Designing a minibinder for a Pseudomonas TrwC relaxase domain

The target is a TrwC relaxase domain-containing protein from Pseudomonas, possibly represented here by just one domain. Its site combines a helix, neighbouring strands and several loops.

Target sequence: MFNVTSIKGSNQYAAAGYYTAADDYYAKESPGEWQGIGAELLGLDGPIDQKELAKLFDGKLPNGELMPKPVNKETGQIVNRRMGLDLTFSAPKSVSMQALIAGDKDVVAAHDRAVTKAMEHVEKLAQTRRKEHGKSMLERTGNLIIGKFRHELSRAKDPQLHTHAVVVTACI

Starting binder, a helical design of 79 residues: RRRRRRRRRRRRRRALKALFRALIVLSQAIQVLRAMVTNPEMHDFFGNDGFEENAAEYLEAVRRFYREVERIFEAAERA

A model of the two together, with the target as the first chain:
Amino acid sequence: MFNVTSIKGSNQYAAAGYYTAADDYYAKESPGEWQGIGAELLGLDGPIDQKELAKLFDGKLPNGELMPKPVNKETGQIVNRRMGLDLTFSAPKSVSMQALIAGDKDVVAAHDRAVTKAMEHVEKLAQTRRKEHGKSMLERTGNLIIGKFRHELSRAKDPQLHTHAVVVTACI
Amino acid sequence: RRRRRRRRRRRRRRALKALFRALIVLSQAIQVLRAMVTNPEMHDFFGNDGFEENAAEYLEAVRRFYREVERIFEAAERA
Repeated sequence: MFNVTSIKGSNQYAAAGYYTAADDYYAKESPGEWQGIGAELLGLDGPIDQKELAKLFDGKLPNGELMPKPVNKETGQIVNRRMGLDLTFSAPKSVSMQALIAGDKDVVAAHDRAVTKAMEHVEKLAQTRRKEHGKSMLERTGNLIIGKFRHELSRAKDPQLHTHAVVVTACI
Repeated sequence: RRRRRRRRRRRRRRALKALFRALIVLSQAIQVLRAMVTNPEMHDFFGNDGFEENAAEYLEAVRRFYREVERIFEAAERA
């Protein structure tokens, strides 16, 4: 199963907390992981904490730059406060059971490789189209900043191996 | 002789596990490629015009991908 959800709202810290909160009941390690040329260029490395992600959701880059926010040209008001896009990769029940109940770490690794490869395709497409459409969408870029958060429980608390691949709104 | 049969069974089991892992990877890739062409949230975030102009290219990539999935499935049936 694969779902796409916009990350909206005004509370960057709470939104970041949703992704960084531990729920690694079975595997016991889920520290978050960066991906994308944008993350690499910004020197983002190691585990992803709530404060760091919240700053990115607020448009504050680790190099001190502030990402532009879209505004209504007539009112000067911010038109869209989308913090990012959540691409959720959920393993089928059979894969989740093999990974989490049977404890097959090679299946977890295969799931992680699948997410990584899928997000490489997403970045490649974004890079192809940046020059043509950047004017109509502030900070549409080919160099993505992606945070990946592997979780193990559905909202109903059933075993469900899934990864949120969070693309922050934004930039190179 | 017993060792040779046990080694062949272990190799076949390793091959089937590798196929299962490859199918996990292929399944996620197919879903993402489809979403990049068809999903409105993806279009809104990454830009509509780029995806529309490339739809034929992505459909052909998806067709090649499905042919590869079929090839892997047929090979697993012969194992």

All structures and binding outcomes here are predictions, with no affinity measurements behind them. Each mutant is made from, and compared with, the best design so far, called the template. Mutations always refer to the binder.

1. Problem: Binder Gln31 touches target Met1 and hydrogen-bonds to the Phe2 backbone, Asp44 forms a salt bridge with target Arg82, and Phe46 contacts target Leu85, Val122, Ala126 and Leu144. What does Gln31Asn/Asp44Gln/Phe46Tyr do? Solution: The mutant is a poorer predicted binder and is set aside. It has no reliable placement on the target. A shorter amide, a lost charge or a hydroxyl among nonpolar neighbours could each be responsible.

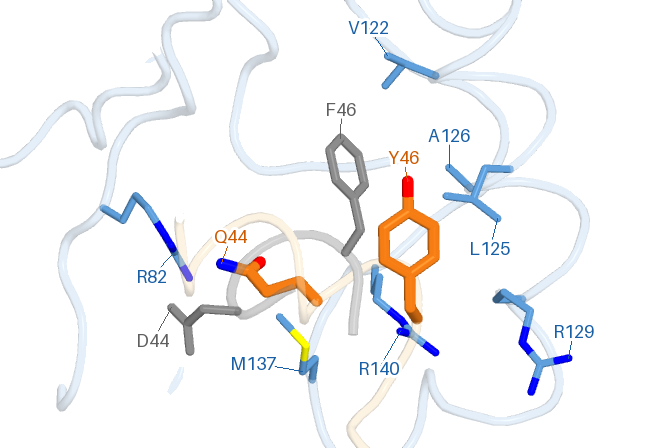
Phe46Tyr and Asp44Gln overlaid on the template's pose near target Arg82, Val122 and Ala126, with old side chains gray, new ones orange and target residues blue. These views use one predicted model apiece and draw its polar contacts as dashes; the description keeps to bonds found in a majority of the models.

2. Problem: Binder Ala29 has no lasting target contact, while Asp44 pairs with target Arg82. How does Ala29Ser/Asp44Glu fare? Solution: It brings a predicted gain and becomes the template. Glu44 keeps the salt bridge, and Ser29 grazes target Lys117, Ala118 and His121. Glutamate's longer reach may help, but the two mutations cannot be credited separately.

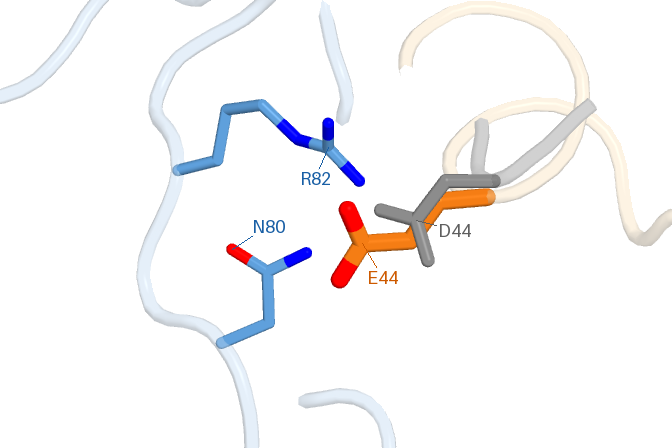
Asp44Glu beside target Asn80 and Arg82.

3. Problem: Binder Gln28, in the first helix, rests against target Phe89 and Ala114. What follows from Gln28Tyr? Solution: The mutation is predicted to stabilize the complex and is kept. Tyr28 retains those neighbours, adds target His111 and Val115, and hydrogen-bonds to His111 and the Ala91 backbone. Its ring probably fills the space between helix and strand while its hydroxyl finds polar partners.

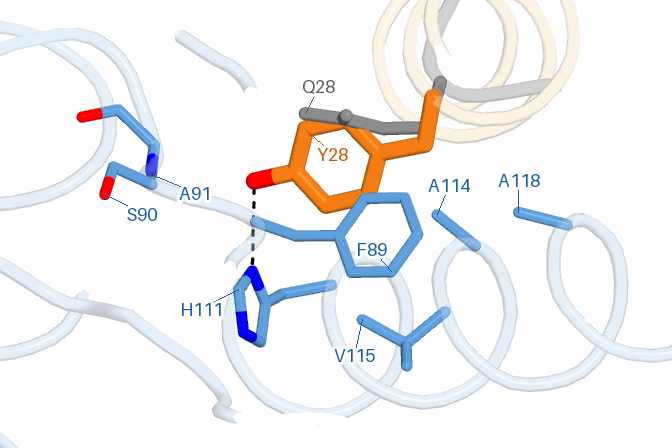
Gln28Tyr among target Phe89, Ala91, His111, Ala114 and Val115.

4. Problem: Binder Lys17, also in the first helix, makes no persistent target contact. What is the effect of Lys17Arg? Solution: Predicted binding is essentially unchanged, so the template keeps lysine. Arginine finds no lasting partner either, as might be expected when one positive side chain replaces another outside the interface.

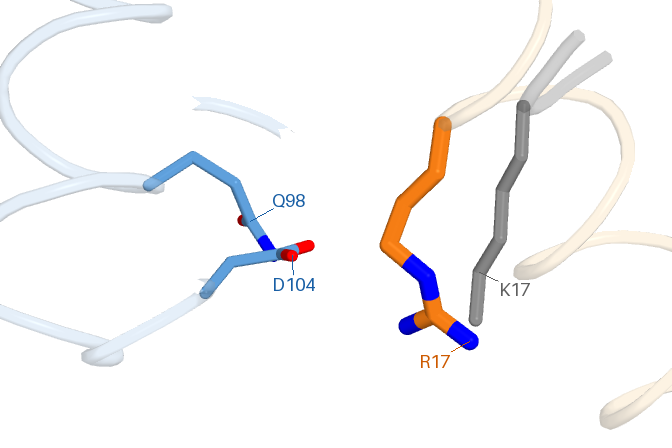
Lys17Arg with target Gln98 and Asp104.

5. Problem: Binder Ile24 lies against target Val95 and Ala110. How does Ile24Leu compare? Solution: This is a better predicted binder and the new template. Leu24 gives up Val95 and sits along the target helix at Ala110, His111 and Ala114, while binder Arg21 loses its contacts with target Asp106 and Ala110. Leucine's branching may fit this surface better, and it generally favors helices more than isoleucine does.

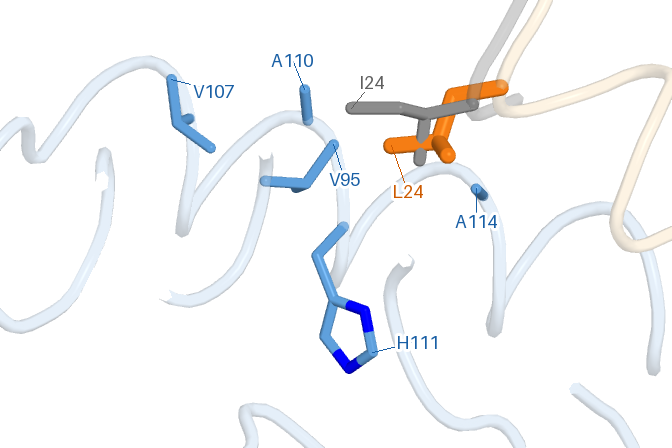
Ile24Leu near target Val95, Ala110, His111 and Ala114.

6. Problem: Binder Glu41, in the second helix, hydrogen-bonds to the backbone of target Ser6. What happens with Glu41Val? Solution: There is no clear predicted gain or loss, and the template stands. Val41 touches target Val4, while binder Asn39 loses its contact there. Nonpolar contact may offset the missing hydrogen bond, or that bond may matter little.

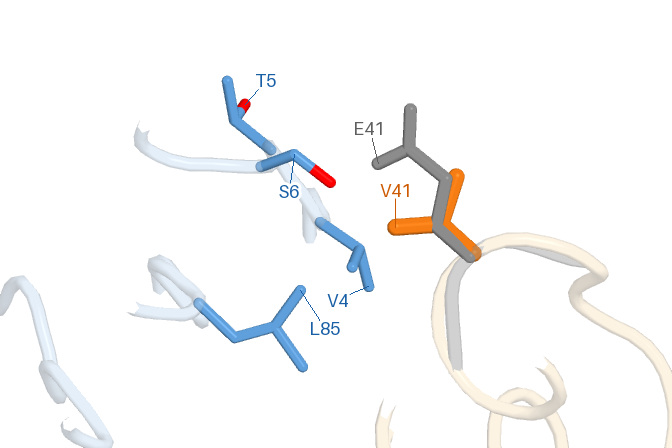
Glu41Val beside target Val4 and Ser6.

7. Problem: Binder Tyr28 sits between target Phe89 and His111, and Gln31 bonds to the target Phe2 backbone. Phe46 contacts target Val122, Ala126, Leu144 and Val167, with a backbone hydrogen bond to Arg129. What does Tyr28Met/Gln31Met/Phe46Tyr do? Solution: It causes a large predicted loss and is dropped. No dependable binding geometry emerges. Methionine cannot reproduce the hydrogen bonds of Tyr28 or Gln31, and Tyr46 may suit its nonpolar surroundings poorly, but their shares are unknown.

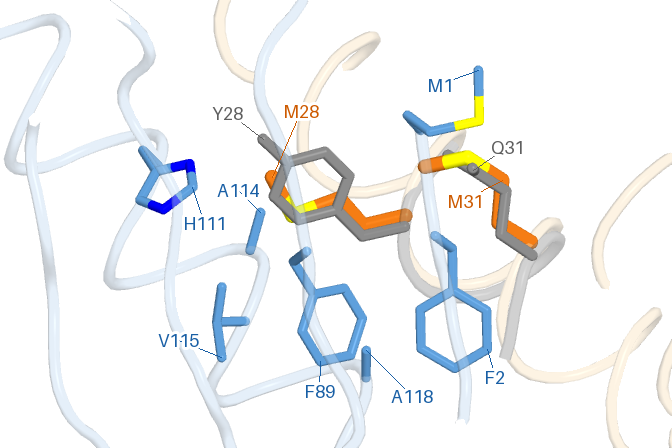
Tyr28Met and Gln31Met with target Phe2, Phe89, His111 and Ala114.

8. Problem: Binder Phe20 covers target Val95, Val107 and Ala110. What comes of Phe20Ala? Solution: The mutation is predicted to destabilize the complex, so phenylalanine stays. Ala20 has no lasting target contact, and binder Leu24 loses target Ala114. A methyl group is probably too small to cover this hydrophobic patch, and contacts gained elsewhere seem not to compensate.

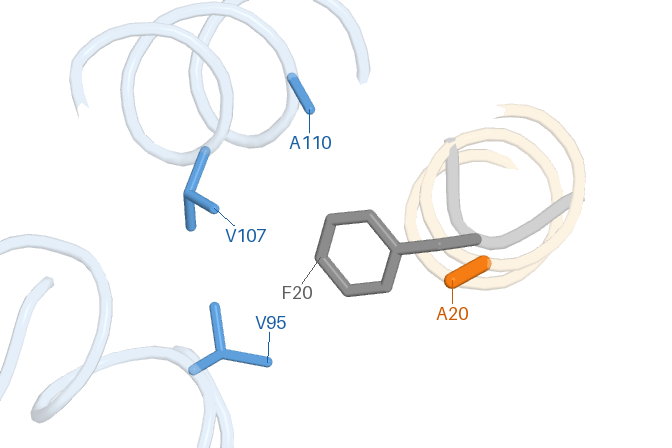
Phe20Ala near target Val95, Val107 and Ala110.

9. Problem: Binder Met36 leans on target Leu125, while Glu41 bonds to the target Ser6 backbone and the loop residue Gly47 bonds through its backbone to target Arg129. How does Met36Ala/Glu41Lys/Gly47Pro fare? Solution: It is a much better predicted binder, and all three mutations enter the template. Ala36 only brushes Leu125, Lys41 meets target Val4, and Pro47 has no persistent contact. Binder Ser29 now hydrogen-bonds to target His121, and Asn48 to the Leu125 backbone, although Glu57 loses its salt bridge to target Lys124. Proline may stiffen the loop favorably, but no mutation's contribution is isolated.

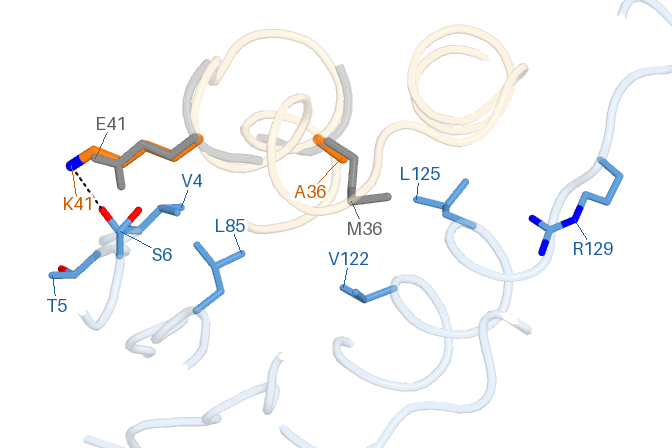
Glu41Lys and Met36Ala with target Val4, Ser6 and Leu125.

10. Problem: Binder Val32 nestles among target Phe2, Phe89, Ala118 and Val122, and Glu44 pairs with target Arg82. What is the effect of Val32Ala/Glu44Arg? Solution: The predicted loss is large, and the template is retained. The binder shifts, Ala32 reaches only the phenylalanines, and Arg44 has no steady partner. A hydrophobic gap and repulsion from Arg82 are both plausible causes.

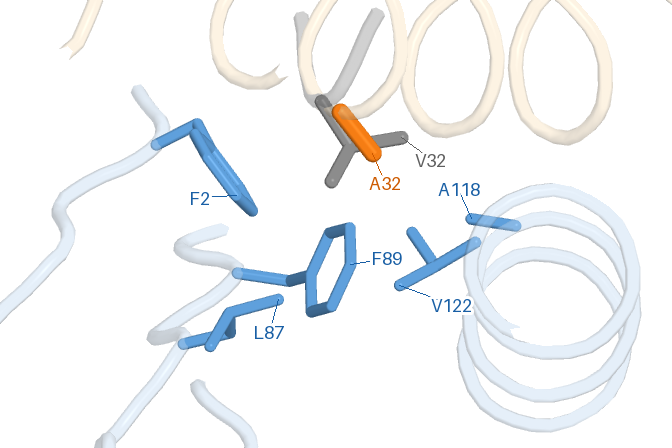
Val32Ala among target Phe2, Phe89, Ala118 and Val122.

11. Problem: Binder Ala55, in the third helix, touches target Leu125. What follows from Ala55Leu? Solution: It is predicted to destabilize the complex strongly and is discarded. Leu55 makes no lasting target contact, binder Asn48 loses target Leu125 and Ala126, and Phe45 loses target Val167. The larger side chain may not fit here, disturbing the neighbouring loop.

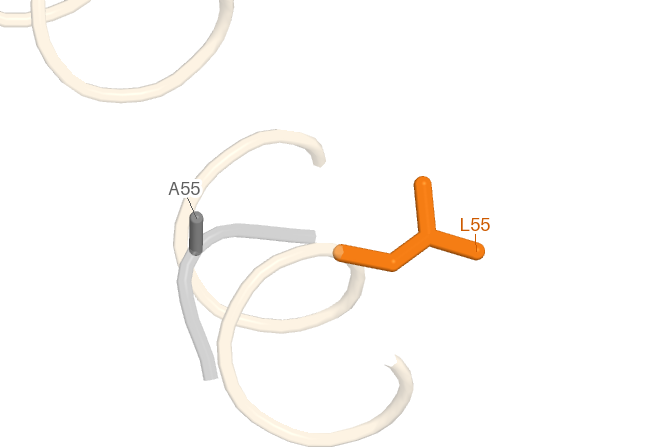
Ala55Leu, with the template overlaid on the mutant's pose and no target residue near enough to draw.

12. Problem: Binder Phe45 contacts target Arg82, Gly84, Leu85, Val167 and Thr169, with a backbone hydrogen bond to Arg140. Asp49 touches target Arg130, and Glu57 has no steady partner. How does Phe45Glu/Asp49Gln/Glu57Tyr compare? Solution: It is a far poorer predicted binder and is not kept. Glu45 forms a salt bridge with Arg82 but otherwise retains only Leu85. Gln49 meets target Thr128, while Tyr57 bonds to target His121 and touches Lys124 and Leu125. Losing the broad aromatic contact may outweigh these additions, though the other mutations could also hurt.

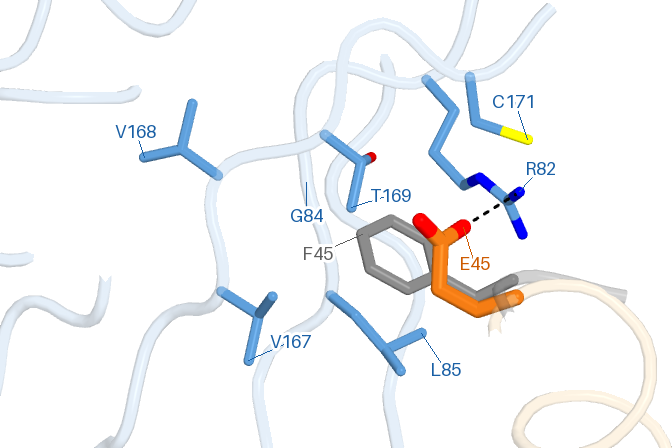
Phe45Glu near target Arg82, Leu85, Val167 and Thr169.

13. Problem: Binder Glu44 forms the salt bridge with target Arg82. What does Glu44Gln do? Solution: A large predicted loss results, so glutamate stays. Gln44 only skims Arg82, and the bond from binder Ser29 to target His121 also disappears. Because glutamine nearly matches glutamate in shape, the negative charge is probably what matters.

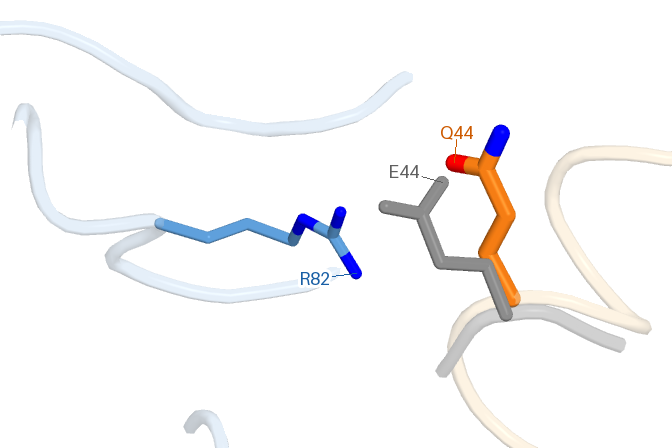
Glu44Gln beside target Arg82.

14. Problem: Binder Tyr28 contacts target Phe89, Ala114 and Val115 and bonds to Ala91 and His111. What happens with Tyr28Arg? Solution: This mutant is a much poorer predicted binder, leaving the template in place. Its position on the target cannot be reliably modelled. A largely nonpolar pocket that accepts neutral glutamine and prefers tyrosine probably accommodates a positive charge badly.

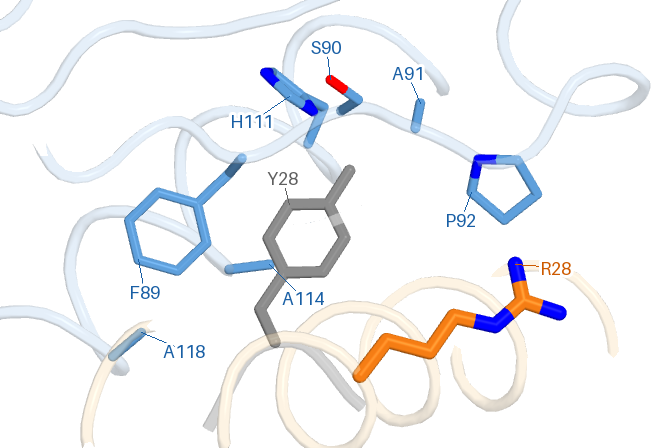
Tyr28Arg overlaid on the template's pose near target Phe89, Ala91, His111 and Ala114.

15. Problem: Binder Met42 rests on target Val4 and Leu87, while Asn54 lightly touches target Leu125 and Thr128. What comes of Met42Gln/Asn54Lys? Solution: The pair is predicted to destabilize the complex greatly and is not adopted. No trustworthy arrangement of the complex emerges. A polar amide against hydrophobic strand residues is a likely cause, but Lys54 may contribute.

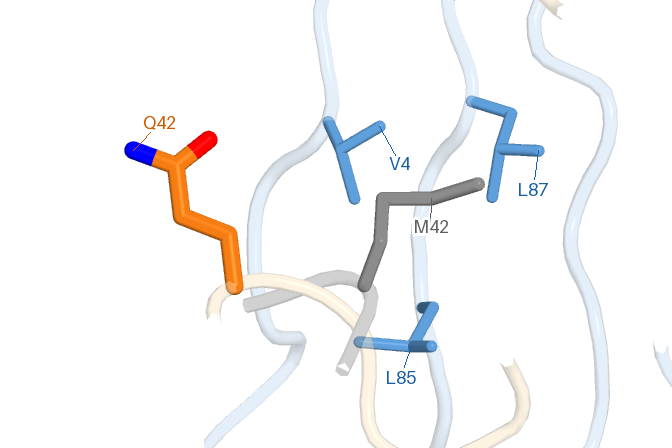
Met42Gln with target Val4, Leu85 and Leu87.

The best design overall is mutant 9, which carries Ile24Leu/Gln28Tyr/Ala29Ser/Met36Ala/Glu41Lys/Asp44Glu/Gly47Pro. It is a far better predicted binder than the start, and its interface is modelled with confidence.

Final sequence: RRRRRRRRRRRRRRALKALFRALLVLSYSIQVLRAAVTNPKMHEFFPNDGFEENAAEYLEAVRRFYREVERIFEAAERA

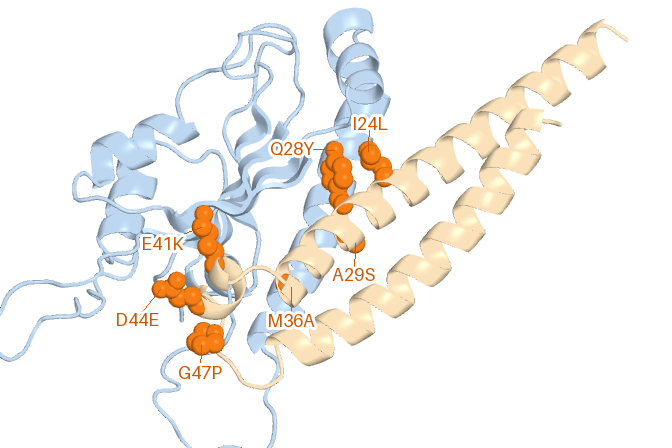
The final complex, with the target pale blue, the binder pale orange and side chains that differ from the start as orange spheres.

The predictions favor a hydrophobic interface supported by well-placed polar groups. Single mutations give the clearest guidance. Binder position 28 favors tyrosine, which can both fill the pocket by target Phe89 and bond to Ala91 and His111. Position 44 needs a negative charge facing target Arg82. Position 20 prefers a large nonpolar group at target Val95, position 24 prefers leucine along the target helix, and position 55 favors small alanine beside target Leu125.

Combined mutants suggest, less firmly, keeping binder Val32, Met42, Phe45 and Phe46 against the target's nonpolar surface, and Gln31 at the target Phe2 backbone. Ser29, Ala36, Lys41 and Pro47 are supported only in combination, while positions 17 and 41 tolerate the substitutions tried. The predictions argue against arginine at 28, loss of the acid at 44, extra bulk at 55, and shrinking or adding polarity to the main hydrophobic contacts.